# Fitting a minibinder to a RelE/ParE family toxin

The binder covered a largely helical surface of a bacterial type II toxin-antitoxin system toxin of the RelE/ParE family. Lysines and other polar side chains lay there beside a hydrophobic patch that extended onto the N-terminal strand.

Target sequence: MKPLKFVGNSLNDLKSFPKPAQKEAGHQLNKVQEGKDPSDWKPMKTIGTGVREIRIQIRDQYRIIYTASFTDAVYVLHAFLKKTQKTTKRDLDTASQRLKAVQKTRGENDGNY

Starting binder, 65 residues: MSKKEYLEELAERLEKAIDRLEKSGDGEIDISKFINGYFQVQGFIDEDDEEAKEKLMKIVEKLLE

Predicted structure:
């Protein structure tokens, strides 16, 4: 089962959820760690290939942005309360910046020599 | 105390340990095991598999020693 790695401040983002939402997040993330899909998710191609959004509804709408495309871990990029029908540009940019940080640390490049 | 209630207590202890380790800044201590333990416990609190809960309790108890 792959470990979770929390990028940037994403751990504190997730810990800010109410406890019932944190319990559901743990349940869904455990499934992803075993190579399974979450119960409710969508691709987030605007952030990057293989990036997904877990959708949790516990009174309010919660979102967890993650990628499991790397063999070493499931990377949690962002977590937030969705107040509108659209994910905000700020949340998209946060997840994008954290994904770039993961890619840089791992030394992944465009394939340009 | 029920297994559910005890797992809730273990989650609180893991959360406090994570908070203390983050504040200390001690780079030698691997906080990732505590973080993974925390969310693993959270994922099992409402499950009906009592045997799996008991195994998880033992793993987390050893981690918190």
């Amino acid at each position: 089962m792959k470990p979770l790695k929390f990028v940037g401040n994403s751990l504190n983002d997730l810990k800010s959820f109410p406890k019932p939402a944190q319990k559901e997040a743990g349940h869904q993330l455990n499934k992803v760690q075993e190579g399974k899909d979450p119960s409710d998710w969508k691709p987030m191609k605007t952030i990057g290939t293989g990036v997904r959004e877990i959708r949790i509804q516990i009174r309010d709408q919660y979102r967890i942005i993650y990628t499991a495309s790397f063999t070493d871990a499931v990377y949690v990029l962002h977590a937030f309360l969705k107040k509108t029908q659209k994910t905000t540009k700020r949340d998209l940019d946060t997840a994008s910046q954290r994904l770039k940080a993961v890619q840089k640390t791992r030394g992944e490049n465009d394939g340009n020599y | 105390m029920s297994k559910k209630e005890y797992l809730e207590e273990l989650a609180e202890r893991l959360e406090k340990a994570i908070d203390r380790l983050e504040k200390s800044g001690d780079g030698e201590i691997d906080i990732s095991k505590f973080i993974n333990g925390y969310f693993q416990v959270q994922g099992f609190i409402d499950e009906d598999d009592e045997e799996a809960k008991e195994k998880l309790m033992k793993i987390v108890e050893k981690l918190l020693e």

All structures and binding effects described here were computed, and none was measured. Each variant carried swaps in the binder and was compared with the running best, initially the starting design.

## 1. Q42L

Predicted affinity following Q42L turned out much higher. In the binder's second helix, Gln42 had rested against target Lys23, whereas leucine packed against both Lys23 and target Gln22. The nonpolar stems of these polar residues probably suited a hydrocarbon partner. This variant became the running best.

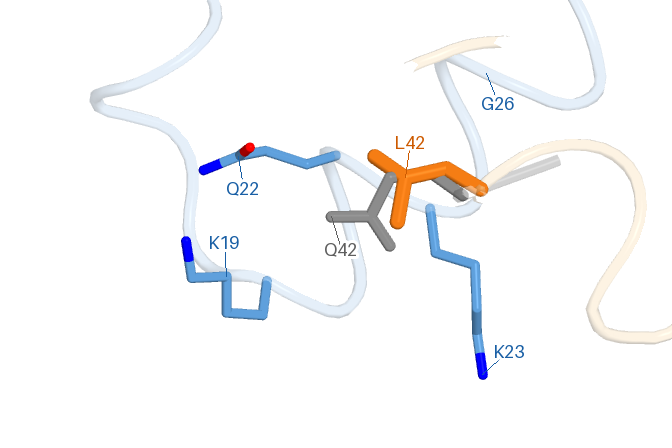
Q42L beside target Lys19, Gln22, Lys23 and Gly26, with the old side chain gray, the new one orange and target residues blue. Each close-up shows one of several predicted models, with close polar atoms joined by dashes; only those that persist from model to model count as bonds in the text.

## 2. E22Q + I35A

The E22Q + I35A variant was a stronger predicted binder than the running best. In the first helix, binder position 22 traded a salt bridge with target Lys15 for a hydrogen bond to target Asn12, and binder Ile18 gained packing on Lys15. In the second, Ala35 retained isoleucine's contacts with target Phe6 and Leu11. Neither swap could be credited separately, and both were carried forward.

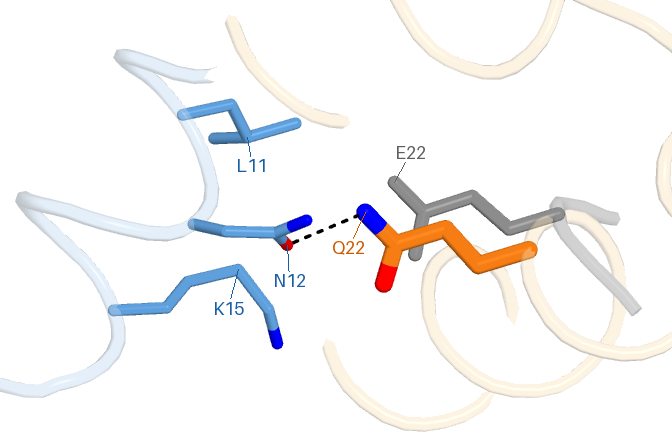
E22Q beside target Leu11, Asn12 and Lys15.

## 3. Q40V + M57I

With Q40V + M57I in place, predicted binding fell. Binder Val40 still packed on target Met1 but lacked glutamine's backbone hydrogen bond to target Asn30. Position 57, in the third helix, made no lasting target contact as either residue. The lost bond may have mattered, though an effect on the binder's fold was also possible.

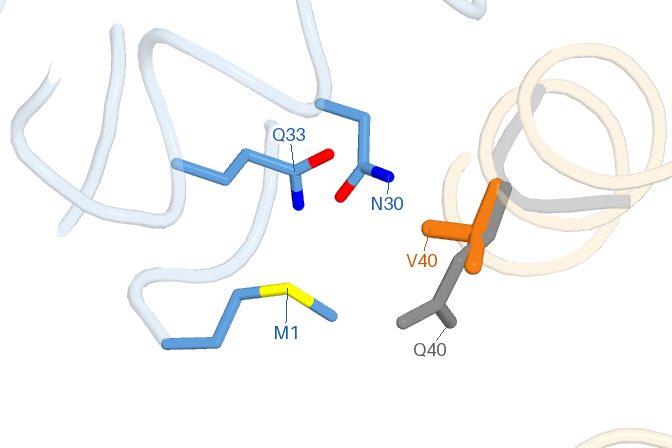
Q40V beside target Met1, Asn30 and Gln33.

## 4. N36H + F44K

Modelled affinity following N36H + F44K turned out lower. In the second helix, binder His36 kept asparagine's hydrogen bond to the backbone of target Leu4, but its packing shifted from Leu4 to target Pro3. Lys44 formed a salt bridge with target Glu34, where phenylalanine had only grazed Asn30. The added charge pair did not make the combination favorable.

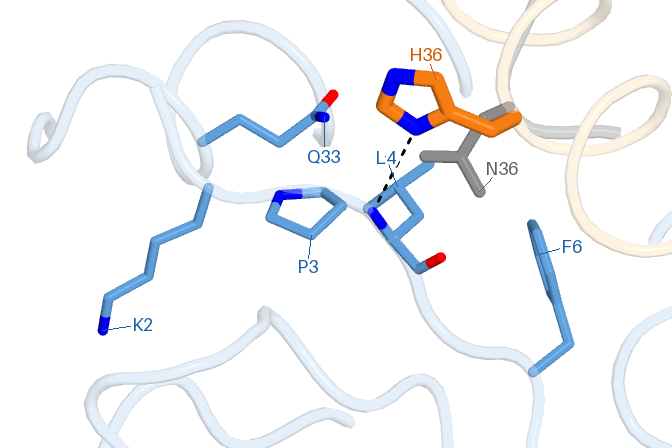
N36H beside target Lys2, Pro3, Leu4, Phe6 and Gln33.

## 5. Q40V + F44L

The Q40V + F44L variant was predicted to bind far more weakly than the running best. This time binder Val40 kept the backbone bond to target Asn30 and lost the packing on target Met1. Leu44, like phenylalanine, only brushed Asn30. Both Val40 variants thus fared poorly while losing different contacts, and neither isolated the valine.

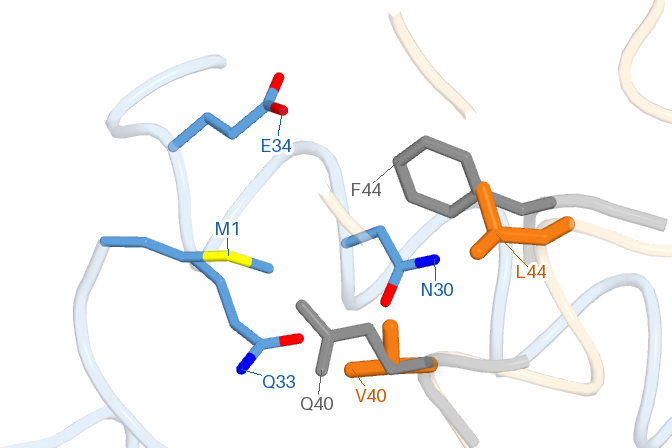
Q40V + F44L beside target Met1, Asn30, Gln33 and Glu34.

## 6. Y38F + D46Y

With Y38F + D46Y in place, computed binding fell sharply. Removing the hydroxyl of binder Tyr38 eliminated its hydrogen bond to target Gln22. In the loop after the second helix, Tyr46 packed on target Lys23 and His27 in place of aspartate's salt bridge with Lys23. Although binder Glu8 picked up a bridge to that lysine, the new contacts apparently could not replace the original polar pairings.

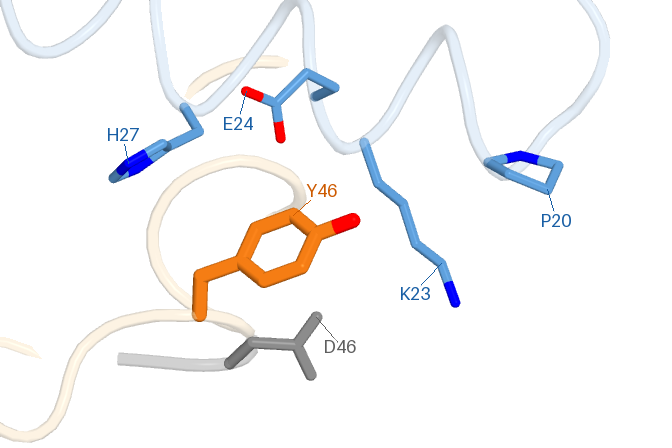
D46Y beside target Pro20, Lys23, Glu24 and His27.

## 7. E15L + Q40I

Expected affinity following E15L + Q40I turned out much lower. Binder Glu15, in the first helix, had formed a salt bridge with target Lys19, while leucine packed on target Lys15 instead. Ile40 lost glutamine's packing and backbone bond, merely skimming target Met1, Asn30 and Gln33. Either loss could have contributed.

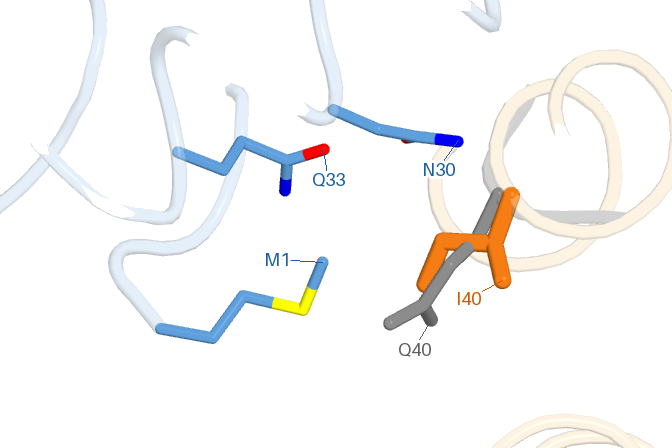
Q40I beside target Met1, Asn30 and Gln33.

## 8. I18R + D19A

The I18R + D19A variant was a far weaker predicted binder than the running best, and could not be placed reliably on the target. Binder Ile18 had packed on target Lys15 while Asp19 paired with its charge. Removing the acid and adding a positive neighbor plausibly made this region inhospitable to the lysine.

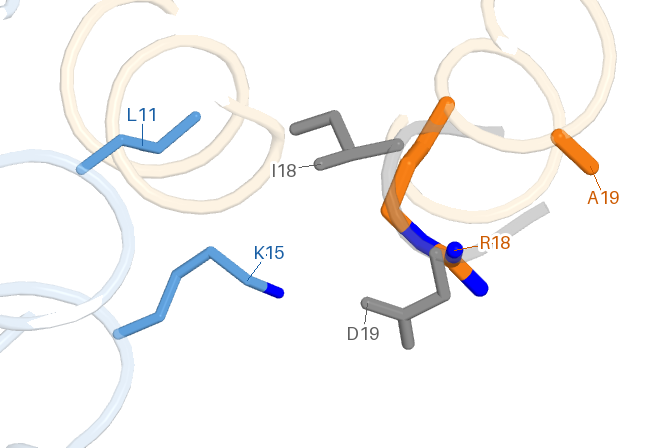
I18R + D19A laid onto the earlier design's pose, beside target Leu11 and Lys15.

## 9. N36H

With N36H alone in place, predicted binding fell. Binder His36 again kept the bond to the target Leu4 backbone while packing on Pro3 instead of Leu4, and binder Gln40 lost contact with target Met1. The ring seemed to fit this strand less well than a compact amide. This swap could therefore have accounted for the decline in variant 4.

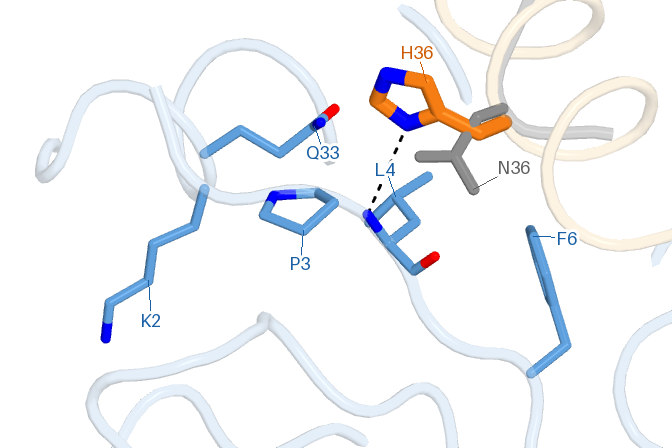
N36H beside target Lys2, Pro3, Leu4, Phe6 and Gln33.

## 10. Q22N

Computed affinity following Q22N turned out lower. Binder Gln22 had hydrogen-bonded to target Asn12, but asparagine made only glancing contact. It offered the same amide on a chain one carbon shorter, which suggested that reach mattered.

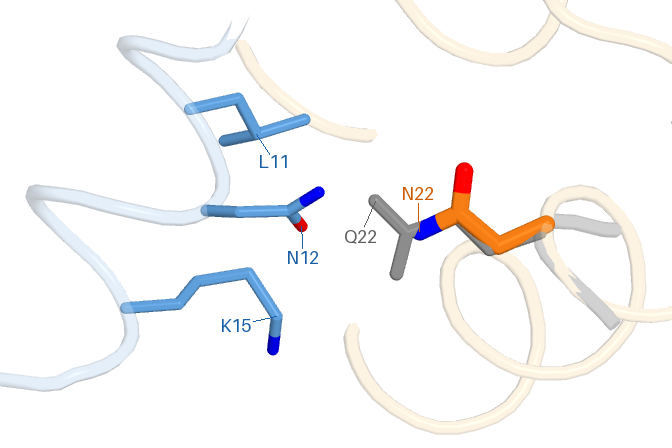
Q22N beside target Leu11, Asn12 and Lys15.

## 11. E47D

The E47D variant was about level with the running best in predicted binding. Shortening this binder loop residue removed its hydrogen bond to target His27 and left no steady contact. That bond evidently contributed little, perhaps because water competed for it. The running best kept Glu47.

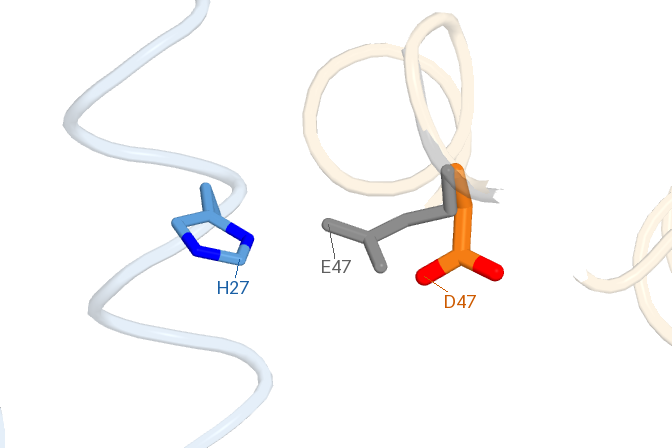
E47D beside target His27.

## 12. D19Y

With D19Y in place, modelled binding fell. Binder Asp19 had formed a salt bridge with target Lys15, whereas tyrosine found no stable partner. Binder Ile18 also lost its packing on that lysine. Together with variant 8, this suggested that a negative charge belonged here.

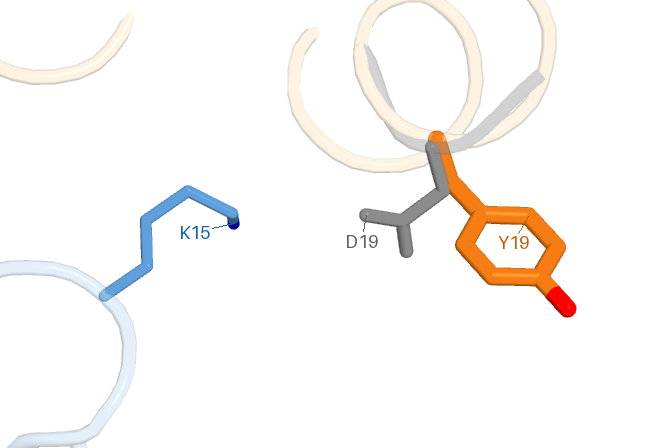
D19Y beside target Lys15.

## 13. I31L + G43T

Predicted affinity following I31L + G43T turned out lower. Binder Leu31 packed on target Leu11, which isoleucine had scarcely reached. Where glycine had lightly met the target helix, Thr43 packed on target Gly26, His27 and Asn30 and added hydrogen bonds. However, binder Phe39 lost its contact with Gly26, and Gln40 lost its packing on target Met1. Threonine may have crowded a close approach between helices, though it was not tested alone.

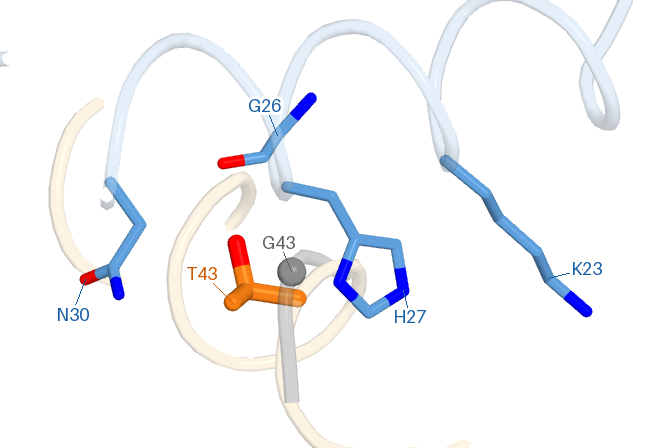
G43T beside target Lys23, Gly26, His27 and Asn30.

## 14. Q22I + N36F

The Q22I + N36F variant was expected to bind much more weakly than the running best. Binder Ile22 made little contact with target Asn12, and Phe36 packed on target Pro3 and Leu4 without bonding to the Leu4 backbone. Both amide hydrogen bonds were gone, and hydrophobic bulk appeared a poor substitute.

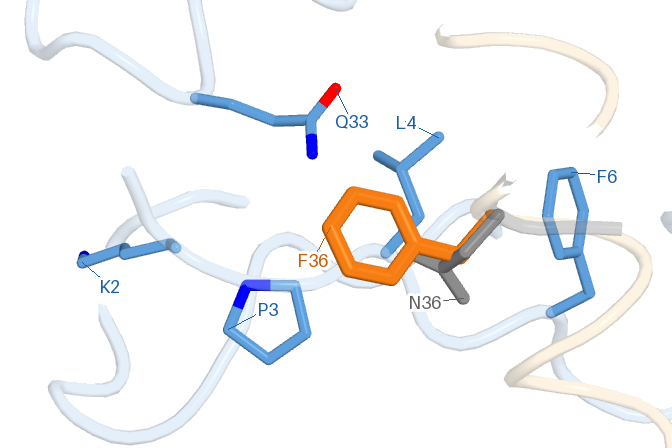
N36F beside target Lys2, Pro3, Leu4, Phe6 and Gln33.

## 15. I31L + L42D

With I31L + L42D in place, predicted binding fell steeply, and no dependable binding geometry emerged. Binder Ile31 had been marginal to the interface, while Leu42 had packed on target Gln22 and Lys23. Aspartate was the likelier cause, since a short, charged side chain would cover their stems poorly, even with lysines nearby.

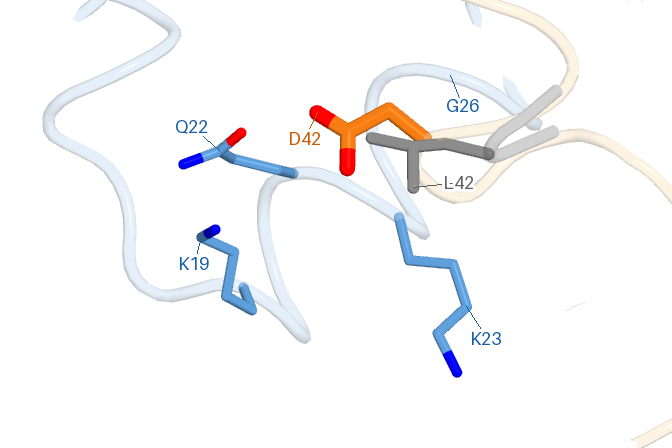
L42D laid onto the earlier design's pose, beside target Lys19, Gln22, Lys23 and Gly26.

## 16. N36V + L42K

Modelled affinity following N36V + L42K turned out far lower, with the binder's placement again uncertain. Valine lacked the amide of binder Asn36, which had bonded to the target Leu4 backbone. Lys42 replaced a packing leucine with a positive charge near target Lys23. Either change could have disrupted the interface.

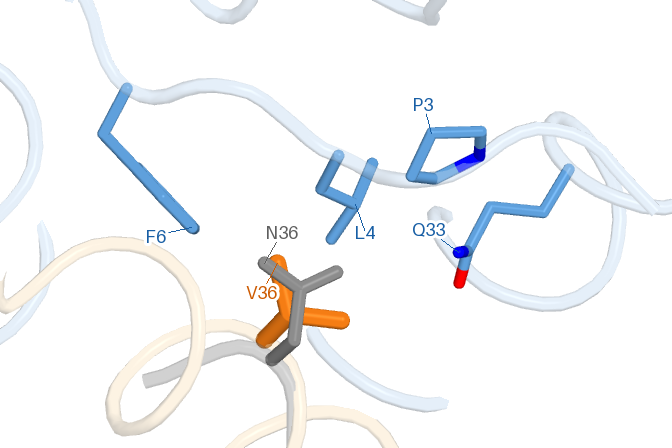
N36V beside target Pro3, Leu4, Phe6 and Gln33.

## 17. E15Q + Y38F

The E15Q + Y38F variant was a much weaker predicted binder than the running best and lacked a reliable pose. The swaps removed the charge that paired binder Glu15 with target Lys19 and the hydroxyl that linked Tyr38 to target Gln22. Both largely preserved shape, pointing to the polar groups as important, although their separate contributions remained unknown.

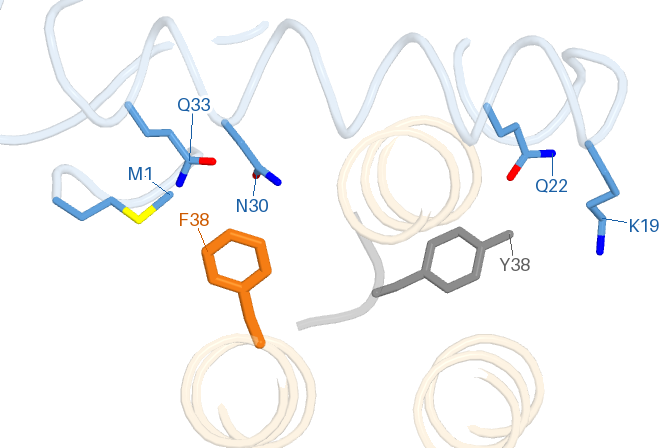
Y38F laid onto the earlier design's pose, beside target Met1, Lys19, Gln22, Asn30 and Gln33.

## The final design

The overall best was variant 2, carrying E22Q + I35A + Q42L. It was predicted to bind far better than the starting design, with a confidently modelled interface.

Final sequence: MSKKEYLEELAERLEKAIDRLQKSGDGEIDISKFANGYFQVLGFIDEDDEEAKEKLMKIVEKLLE

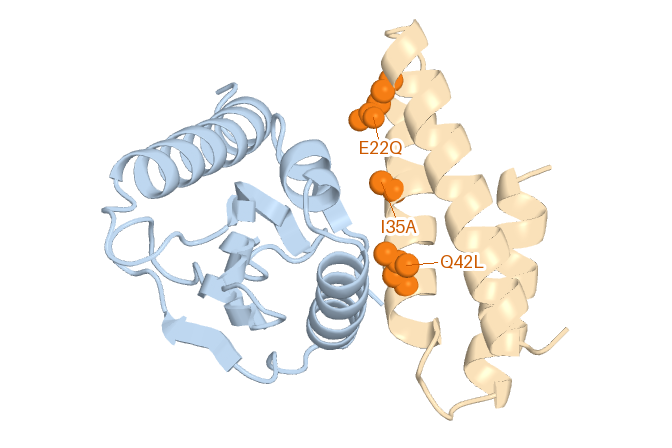
The whole final complex, with the target pale blue, the binder pale orange and side chains that differ from the start shown as orange spheres.

## What this target wants from a binder

The predictions favored a hydrophobic center on the binder's second helix. Leucine at 42, against target Gln22 and Lys23, gave the clearest gain. Alanine sufficed at 35 against target Phe6 and Leu11. Binder Phe39, on target Phe6, Leu14 and Gly26, and Ile45, on Lys23, completed the packing but were never swapped.

Around this center, the predictions favored precise polar partners. Single swaps supported binder Asp19 for target Lys15, Gln22 for Asn12, and Asn36 for the Leu4 backbone. Evidence from paired swaps was less direct but favored keeping binder Glu15 for target Lys19, Asp46 for Lys23, Tyr38 for Gln22, Gln40 for Met1 and Asn30, and Ile18 against Lys15. Position 47 tolerated either acid.

The predictions argued against charge at binder position 42, rings at 36, a shorter amide at 22, removal of the lysine-pairing acids and, more tentatively, added bulk at 43. New contacts did not reliably improve predicted binding when they displaced established ones.